# Nanobody mutations at the interface with a bacterial transposase domain

The target is a bacterial transposase IS111A/IS1328/IS1533 N-terminal domain-containing protein.

Target sequence: MRKQANTKKDRATARDIILISKIYQSFEALEETLGKLKLEEPLFITHVAKKSFAEIIFKNIDEAEQKKLQEECRKKLN

Starting nanobody, numbered sequentially along the chain: QVQLQESGGGLVQAGGSLRLSCAASGSTTRIKNMGWYRQAPGKQREFVAISSLGSAGYAGSVKGRFTISRDNAKNTVYLQMNSLEPEDTAVYYCNVLLFFQEYWGQGTQVTVSA

The two are predicted to dock like this:
């Protein structure tokens, strides 16, 4: 109840957005490397983990923060 | 803002082959990953194959029988399914994960008869 009711601790800050974007990009880099090595099961596991991570993050932040996170992630891919 | 449309499902006898297609439209310029999942009646949706930056990964149950391929110019992913078994019967879904957001197609039914 206390953990569920304390939504302030679940909000992302600007620093958190940068770090969370780096985690997502690290999953993508790992997927790429595992694919090149043809390590199919590790690639599958990594992809599932990336999906779970993304889902959990998005469920816990508002639409404005979601857009900022996507924009930060997009910049790094350039 | 990504729409996915699957096609190519149908009824086939065991040992047969089918080729599924999934075309992505909308805001597609940064799509890196396109994949296939499936859901049999009464079971959880499960991973089948992923195409990621020109690489591929497969679930163990389909390795050697299924091949994922991609036409980046058309933003289309394909799943070639060979040596089909009745256990492959499921609705097959196309999936894209783009900048933390998942997109799913409506699914295409594959039925493999004994």
């Amino acid at each position: 109840m206390r953990k569920q009711a304390n939504t302030k601790k679940d909000r992302a800050t600007a620093r958190d957005i940068i770090l969370i974007s780096k985690i997502y990009q690290s999953f993508e880099a790992l997927e790429e490397t595992l694919g090149k090595l043809k390590l199919e099961e590790p690639l599958f596991i990594t992809h599932v983990a990336k999906k779970s991570f993304a889902e959990i993050i998005f469920k816990n932040i508002d639409e404005a923060e979601q857009k900022k996170l996507q924009e930060e992630c997009r910049k790094k891919l350039n | 803002q990504v729409q996915l449309q699957e096609s190519g499902g149908g009824l086939v006898q065991a040992g047969g082959s089918l080729r599924l297609s999934c075309a992505a439209s909308g805001s597609t310029t940064r799509i890196k990953n396109m994949g296939w999942y499936r859901q049999a009646p009464g079971k959880q949706r499960e991973f089948v194959a992923i195409s990621s930056l020109g690489s591929a990964g497969y679930a163990g149950s389909v390795k050697g029988r299924f091949t994922i391929s991609r036409d980046n110019a058309k933003n289309t992913v394909y799943l070639q399914m060979n040596s089909l078994e009745p256990e492959d019967t499921a609705v097959y879904y196309c999936n894209v994960l783009l900048f933390f957001q998942e997109y799913w197609g409506q699914g295409t039914q594959v039925t493999v008869s004994a």

All structures and binding effects described here come from computation, not measurement.

## CDR2 and CDR3 against the target helices

The L53R+F99Y form is predicted to perform better than the starting nanobody and becomes the incumbent. In CDR2, Leu53 merely rests against the target's Glu32, whereas arginine adds a salt bridge. In CDR3, Tyr99 keeps the phenylalanine's backbone hydrogen bonds to target Tyr24 and Gln70 and its packing against Gln70, Cys73, Arg74 and Leu77. The binder's Asn95 also gains a hydrogen bond to target Lys51. The charge pairing plausibly helps, but neither mutation is tested alone.

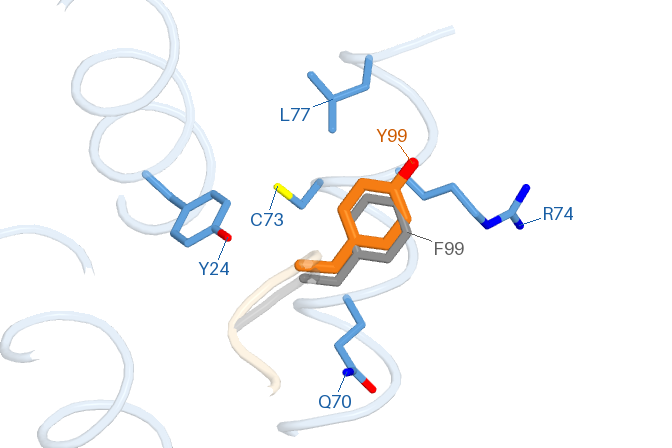
F99Y beside target Tyr24, Gln70, Cys73, Arg74 and Leu77, with the old side chain gray, the new one orange and the target blue. Throughout, dashed lines are the polar contacts of just the one model drawn; the text follows the consensus of the predictions, so the two can differ.

For the Y99W variant, the interface is predicted to bind far worse. Tyr99 lies along the target helix from Gln70 to Leu77, but with tryptophan the nanobody cannot be placed reliably. The larger indole may not fit that surface.

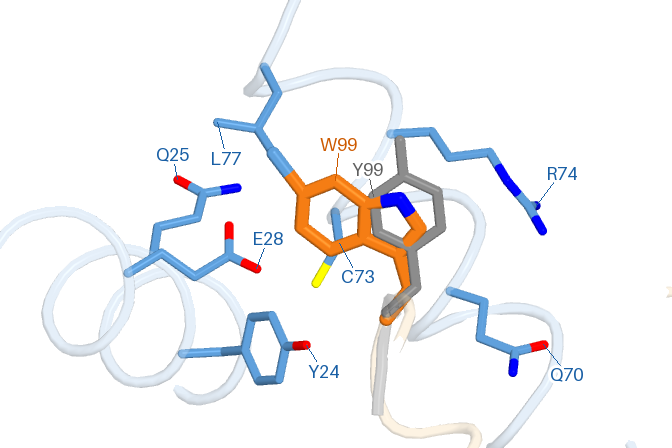
Y99W with target Tyr24, Gln70, Cys73, Arg74 and Leu77.

The predicted verdict on L97R is also far worse. Leu97 in CDR3 nestles against target Tyr24, Lys50 and Lys51, and the arginine variant has no dependable binding geometry. Lysine stems offer nonpolar surface to a leucine, while their charged tips would probably repel arginine.

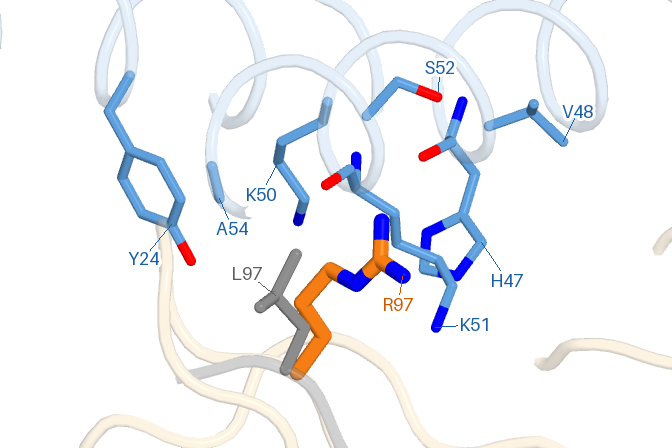
L97R, overlaid on the incumbent's pose, near target Tyr24, Lys50 and Lys51.

## Polar side chains in CDR2 and CDR1

S55E gives a worse predicted binder. Ser55 in CDR2 touches target Gly35; glutamate also reaches Leu43 and forms a salt bridge with Lys38. The added contacts do not explain the decline, though placing a charge near Leu43 and the acidic Glu40 may be costly.

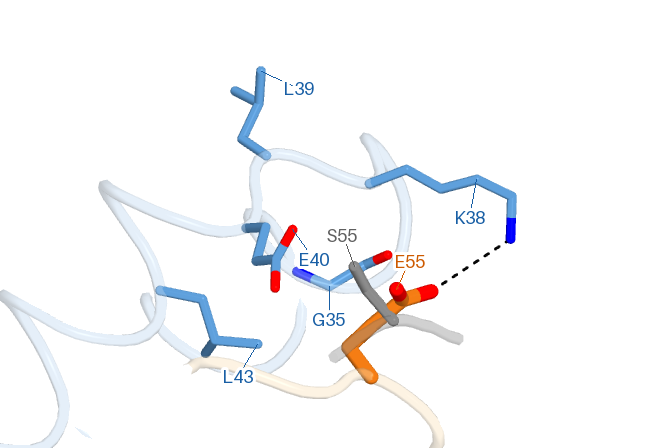
S55E among target Gly35, Lys38, Glu40 and Leu43.

Under N33Q, interaction with the target is expected to be disfavoured. Asn33 in CDR1 hydrogen-bonds to target Glu31 and leans on His47. The longer glutamine keeps the Glu31 bond and adds one to Lys50, but leaves His47. Nearby, the binder's Ile50 picks up target Leu43 as Ser52 loses it. The shorter amide may simply fit more snugly.

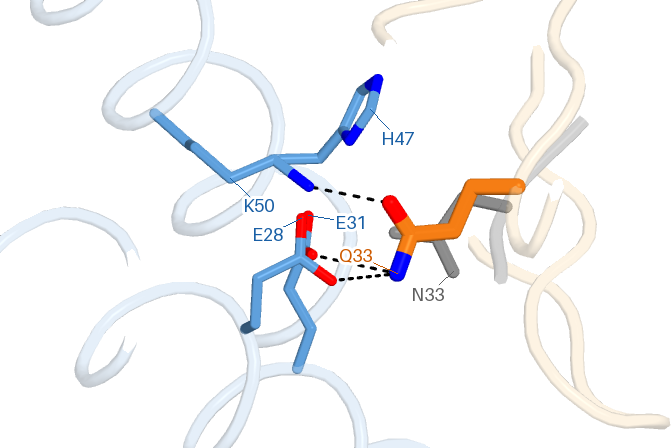
N33Q with target Glu31, His47 and Lys50.

## The hydrophobic side chains of CDR3

The F100I form is predicted to perform far worse than the incumbent. Phe100 fills a pocket lined by target Ile20, Tyr24, Phe53, Ala54, Ile57, Phe58 and Leu69, and its backbone hydrogen-bonds to Tyr24. With isoleucine, no trustworthy pose emerges. Hydrophobicity alone seems insufficient without the ring's reach and flat shape.

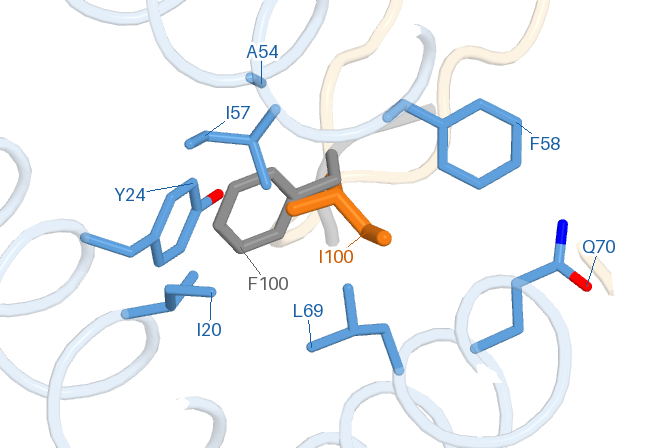
F100I amid target Ile20, Tyr24, Ala54, Ile57, Phe58 and Leu69.

For L97I, the modelled interface binds far worse. Isoleucine only grazes the target's Tyr24, Lys50 and Lys51, where leucine sits firmly, and the binder's Asn95 loses its bond to Lys51. Since these side chains are isomers, the position of the branch probably matters.

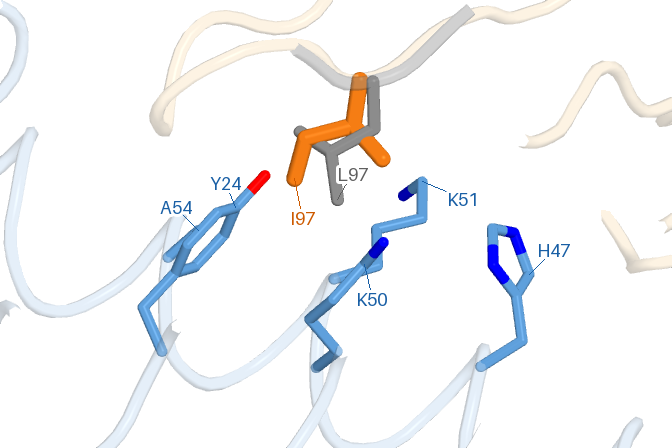
L97I beside target Tyr24, His47, Lys50, Lys51 and Ala54.

In a word, the prediction for Y99G is worse. Glycine retains the backbone bond to target Tyr24 but gives up Gln70, Cys73, Arg74 and Leu77, and neighbouring Phe100 loses its own backbone bond. A new salt bridge from binder Lys32 to target Glu28 apparently cannot make up for the missing ring.

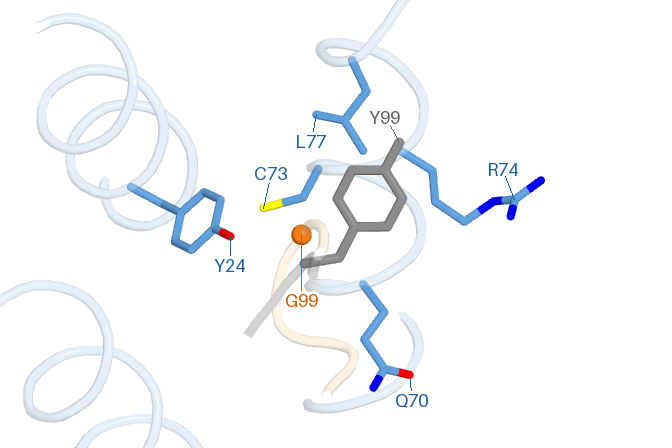
Y99G with target Tyr24, Gln70, Cys73, Arg74 and Leu77.

## Around target Leu43 and Lys51

S55V yields a better predicted binder and is carried forward. Where serine touches target Gly35, valine settles against Lys38, Glu40 and Leu43. Elsewhere, the binder's Glu102 gains contact with target Lys51, while Asn95 loses its bond there and Ser52 slips from Leu43. Set beside the glutamate result, this suggests that the patch favours compact nonpolar bulk over charge.

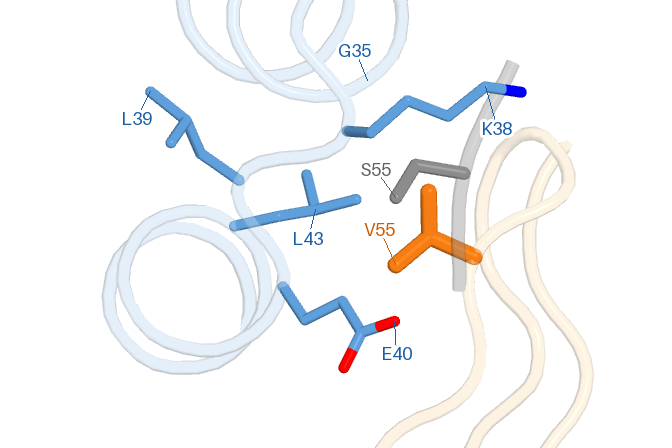
S55V among target Gly35, Lys38, Glu40 and Leu43.

Under R30Q+L97M, the computed interaction is disfavoured. Arg30 in CDR1 hydrogen-bonds to target Asn78, whereas glutamine finds no stable partner. Met97 keeps target Lys50 and Lys51 but loses His47, which leucine touches in this incumbent. The binder's Asn95 regains its bond to Lys51, and Gln101 leaves target Phe58. Either mutation could be responsible.

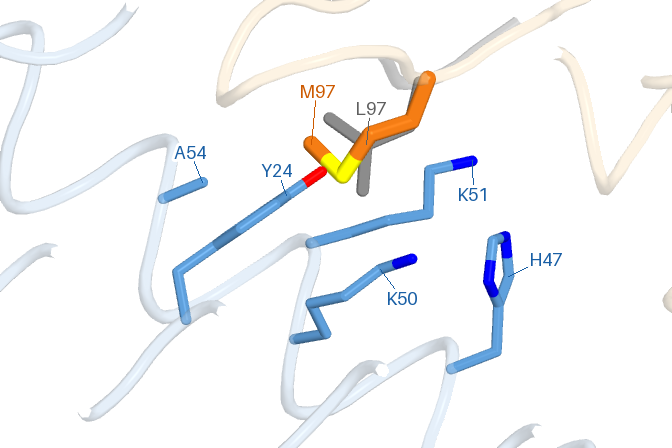
L97M with target Tyr24, His47, Lys50, Lys51 and Ala54.

The S52T form is predicted to outperform the incumbent and replaces it. Ser52 in CDR2 only brushes target Leu43, while threonine makes firm contact, probably through its extra methyl group. The binder's Arg53 also recovers a salt bridge with target Glu32 in this model.

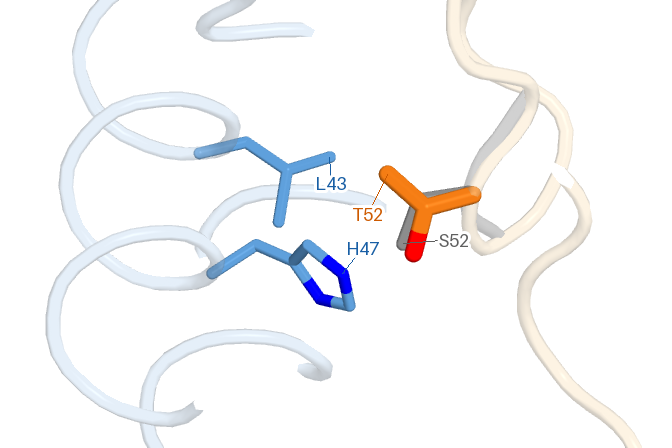
S52T near target Leu43 and His47.

For A56I+L98I, the interface is expected to bind far worse. Ala56 in CDR2 has no lasting contact, and isoleucine merely skims target Glu40 and Leu43. Leu98 in CDR3 lightly touches target Tyr24 and Gln70, and isoleucine keeps only the latter. The binder's Tyr99 loses a hydrogen bond to target Asn78. Such modest changes hardly explain so large a drop; branching next to the backbone may strain either loop.

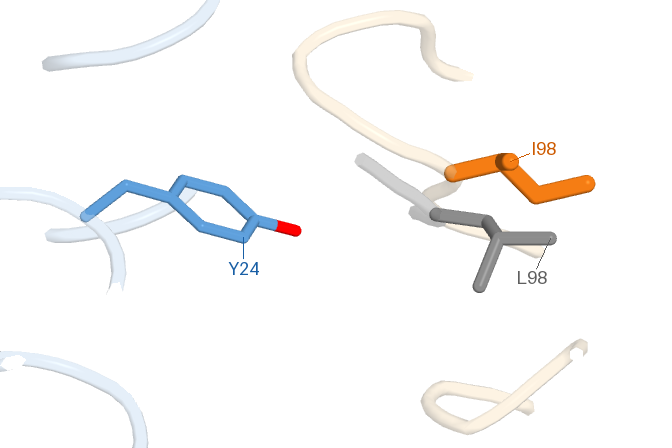
L98I beside target Tyr24.

The prediction for L97V+F100G comes out far worse. Valine shortens the side chain that meets target His47, Lys50 and Lys51, glycine removes the ring from the hydrophobic pocket, and the complex cannot be modelled with confidence. Both losses plausibly matter, though their shares are unknown.

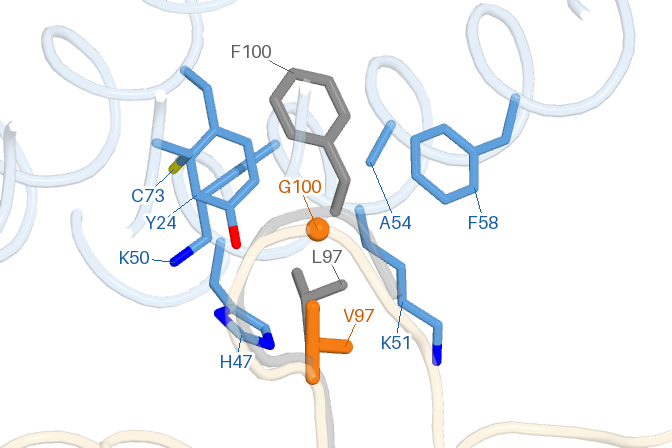
L97V+F100G, overlaid on the incumbent's pose, with target Tyr24, His47, Lys50, Lys51, Ala54 and Phe58.

## CDR2 and the acidic face

T52N makes a better predicted binder and becomes the incumbent. Asparagine preserves threonine's contact with target Leu43 and adds a hydrogen bond to Glu31, while the binder's Val55 gains contact with target Gly35. A short amide seems well suited to this border between nonpolar and acidic surface.

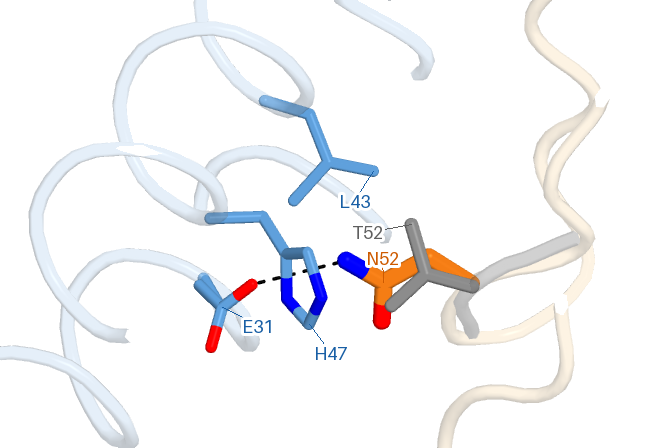
T52N with target Glu31, Leu43 and His47.

Under R30G+G57H, interaction is predicted to be favoured, and both mutations are kept. Gly30 gives up the arginine's bond to target Asn78. In CDR2, Gly57 scarcely reaches target Glu40, whereas histidine hydrogen-bonds to it and rests against both Glu40 and Phe44. Those contacts could account for the gain, but the pair is not separated. Arg30 is at least dispensable in this combination.

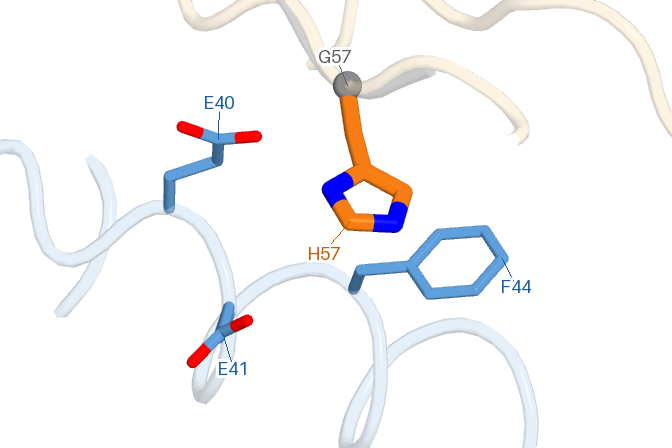
G57H beside target Glu40, Glu41 and Phe44.

The N52Y+Y99G form performs far worse than the incumbent in the prediction. Tyr52 touches target Glu31 and Leu43 without asparagine's hydrogen bond, and the adjacent Arg53 loses its salt bridges to target Glu28 and Glu31. Gly99 keeps only faint contact with the target, although the binder's Gln101 gains a bond to target Gln70. Y99G is unfavourable alone in an earlier background, and the bulky Tyr52 may add to the cost by displacing Arg53.

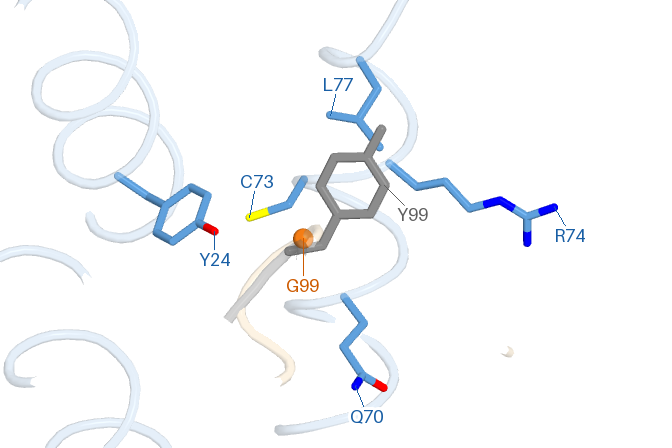
Y99G, from N52Y+Y99G, with target Tyr24, Gln70, Cys73, Arg74 and Leu77.

For R53G+Y99G, the computed interface binds far worse. Arg53 bridges to target Glu28, Glu31 and Glu32 despite the nearby positive Lys50, and glycine abandons this whole cluster. The binder's Asn52 also loses target Glu31 and Leu43, while Gly99 holds only its backbone bond to Tyr24. The drop exceeds that for Y99G alone, which suggests a role for Arg53, though the backgrounds differ.

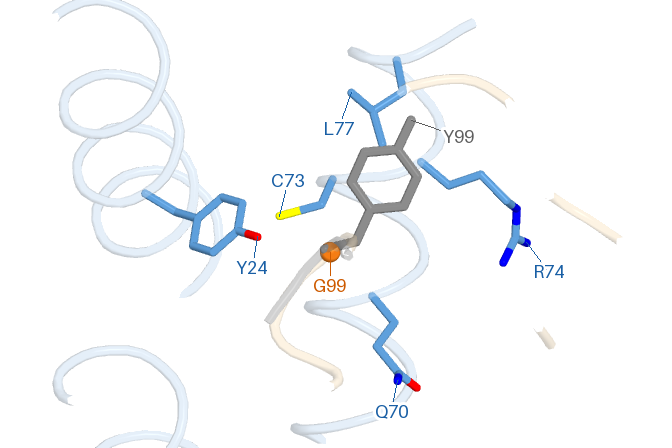
Y99G, from R53G+Y99G, with target Tyr24, Gln70, Cys73, Arg74 and Leu77.

Summed up in a word, the prediction for I50L is neutral, and the incumbent stays. Either side chain at this CDR2 position lies against target Phe44 and His47, so the site seems to tolerate a shifted branch in a way position 97 does not. The binder's Glu102 moves near the like-charged target Glu55, with no evident net penalty.

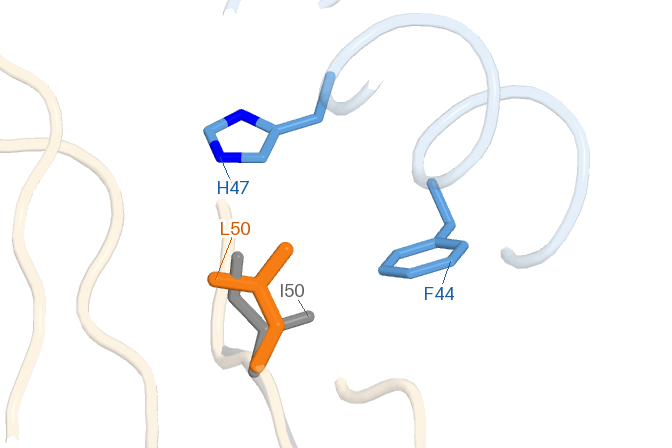
I50L against target Phe44 and His47.

## What the target wants from a binder

The best design overall carries R30G+S52N+L53R+S55V+G57H+F99Y. It is predicted to bind far better than the starting nanobody, with a confidently modelled interface.

Final sequence: QVQLQESGGGLVQAGGSLRLSCAASGSTTGIKNMGWYRQAPGKQREFVAISNRGVAHYAGSVKGRFTISRDNAKNTVYLQMNSLEPEDTAVYYCNVLLYFQEYWGQGTQVTVSA

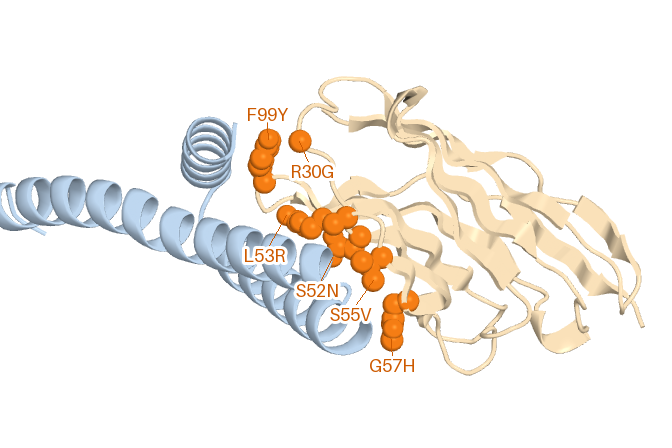
The final complex, with the target pale blue, the binder pale orange and side chains that differ from the start as orange spheres.

In CDR3, the predictions favour phenylalanine at 100 to fill the target's hydrophobic pocket, leucine at 97 against the stems of target Lys50 and Lys51, and tyrosine or phenylalanine at 99 along the helix bearing Cys73. The binder's Tyr37 and Glu102 supply polar partners for target Lys51, and its Phe47 covers target Phe44, though these positions are untested.

In CDR2, the favoured combination complements a surface of glutamates and nonpolar patches: arginine at 53 for target Glu28, Glu31 and Glu32, asparagine at 52 for Glu31 and Leu43, valine at 55 beside Leu43, and histidine at 57 for Glu40 and Phe44. Position 50 accepts isoleucine or leucine, and position 33 in CDR1 prefers asparagine to glutamine.

The predictions argue against positive charge or branching next to the backbone at 97, tryptophan or glycine at 99, a smaller aliphatic residue at 100, and glutamate at 55. The paired isoleucines at 56 and 98 are also best avoided. An added salt bridge or hydrogen bond appears to help only when the side chain also fits its surroundings.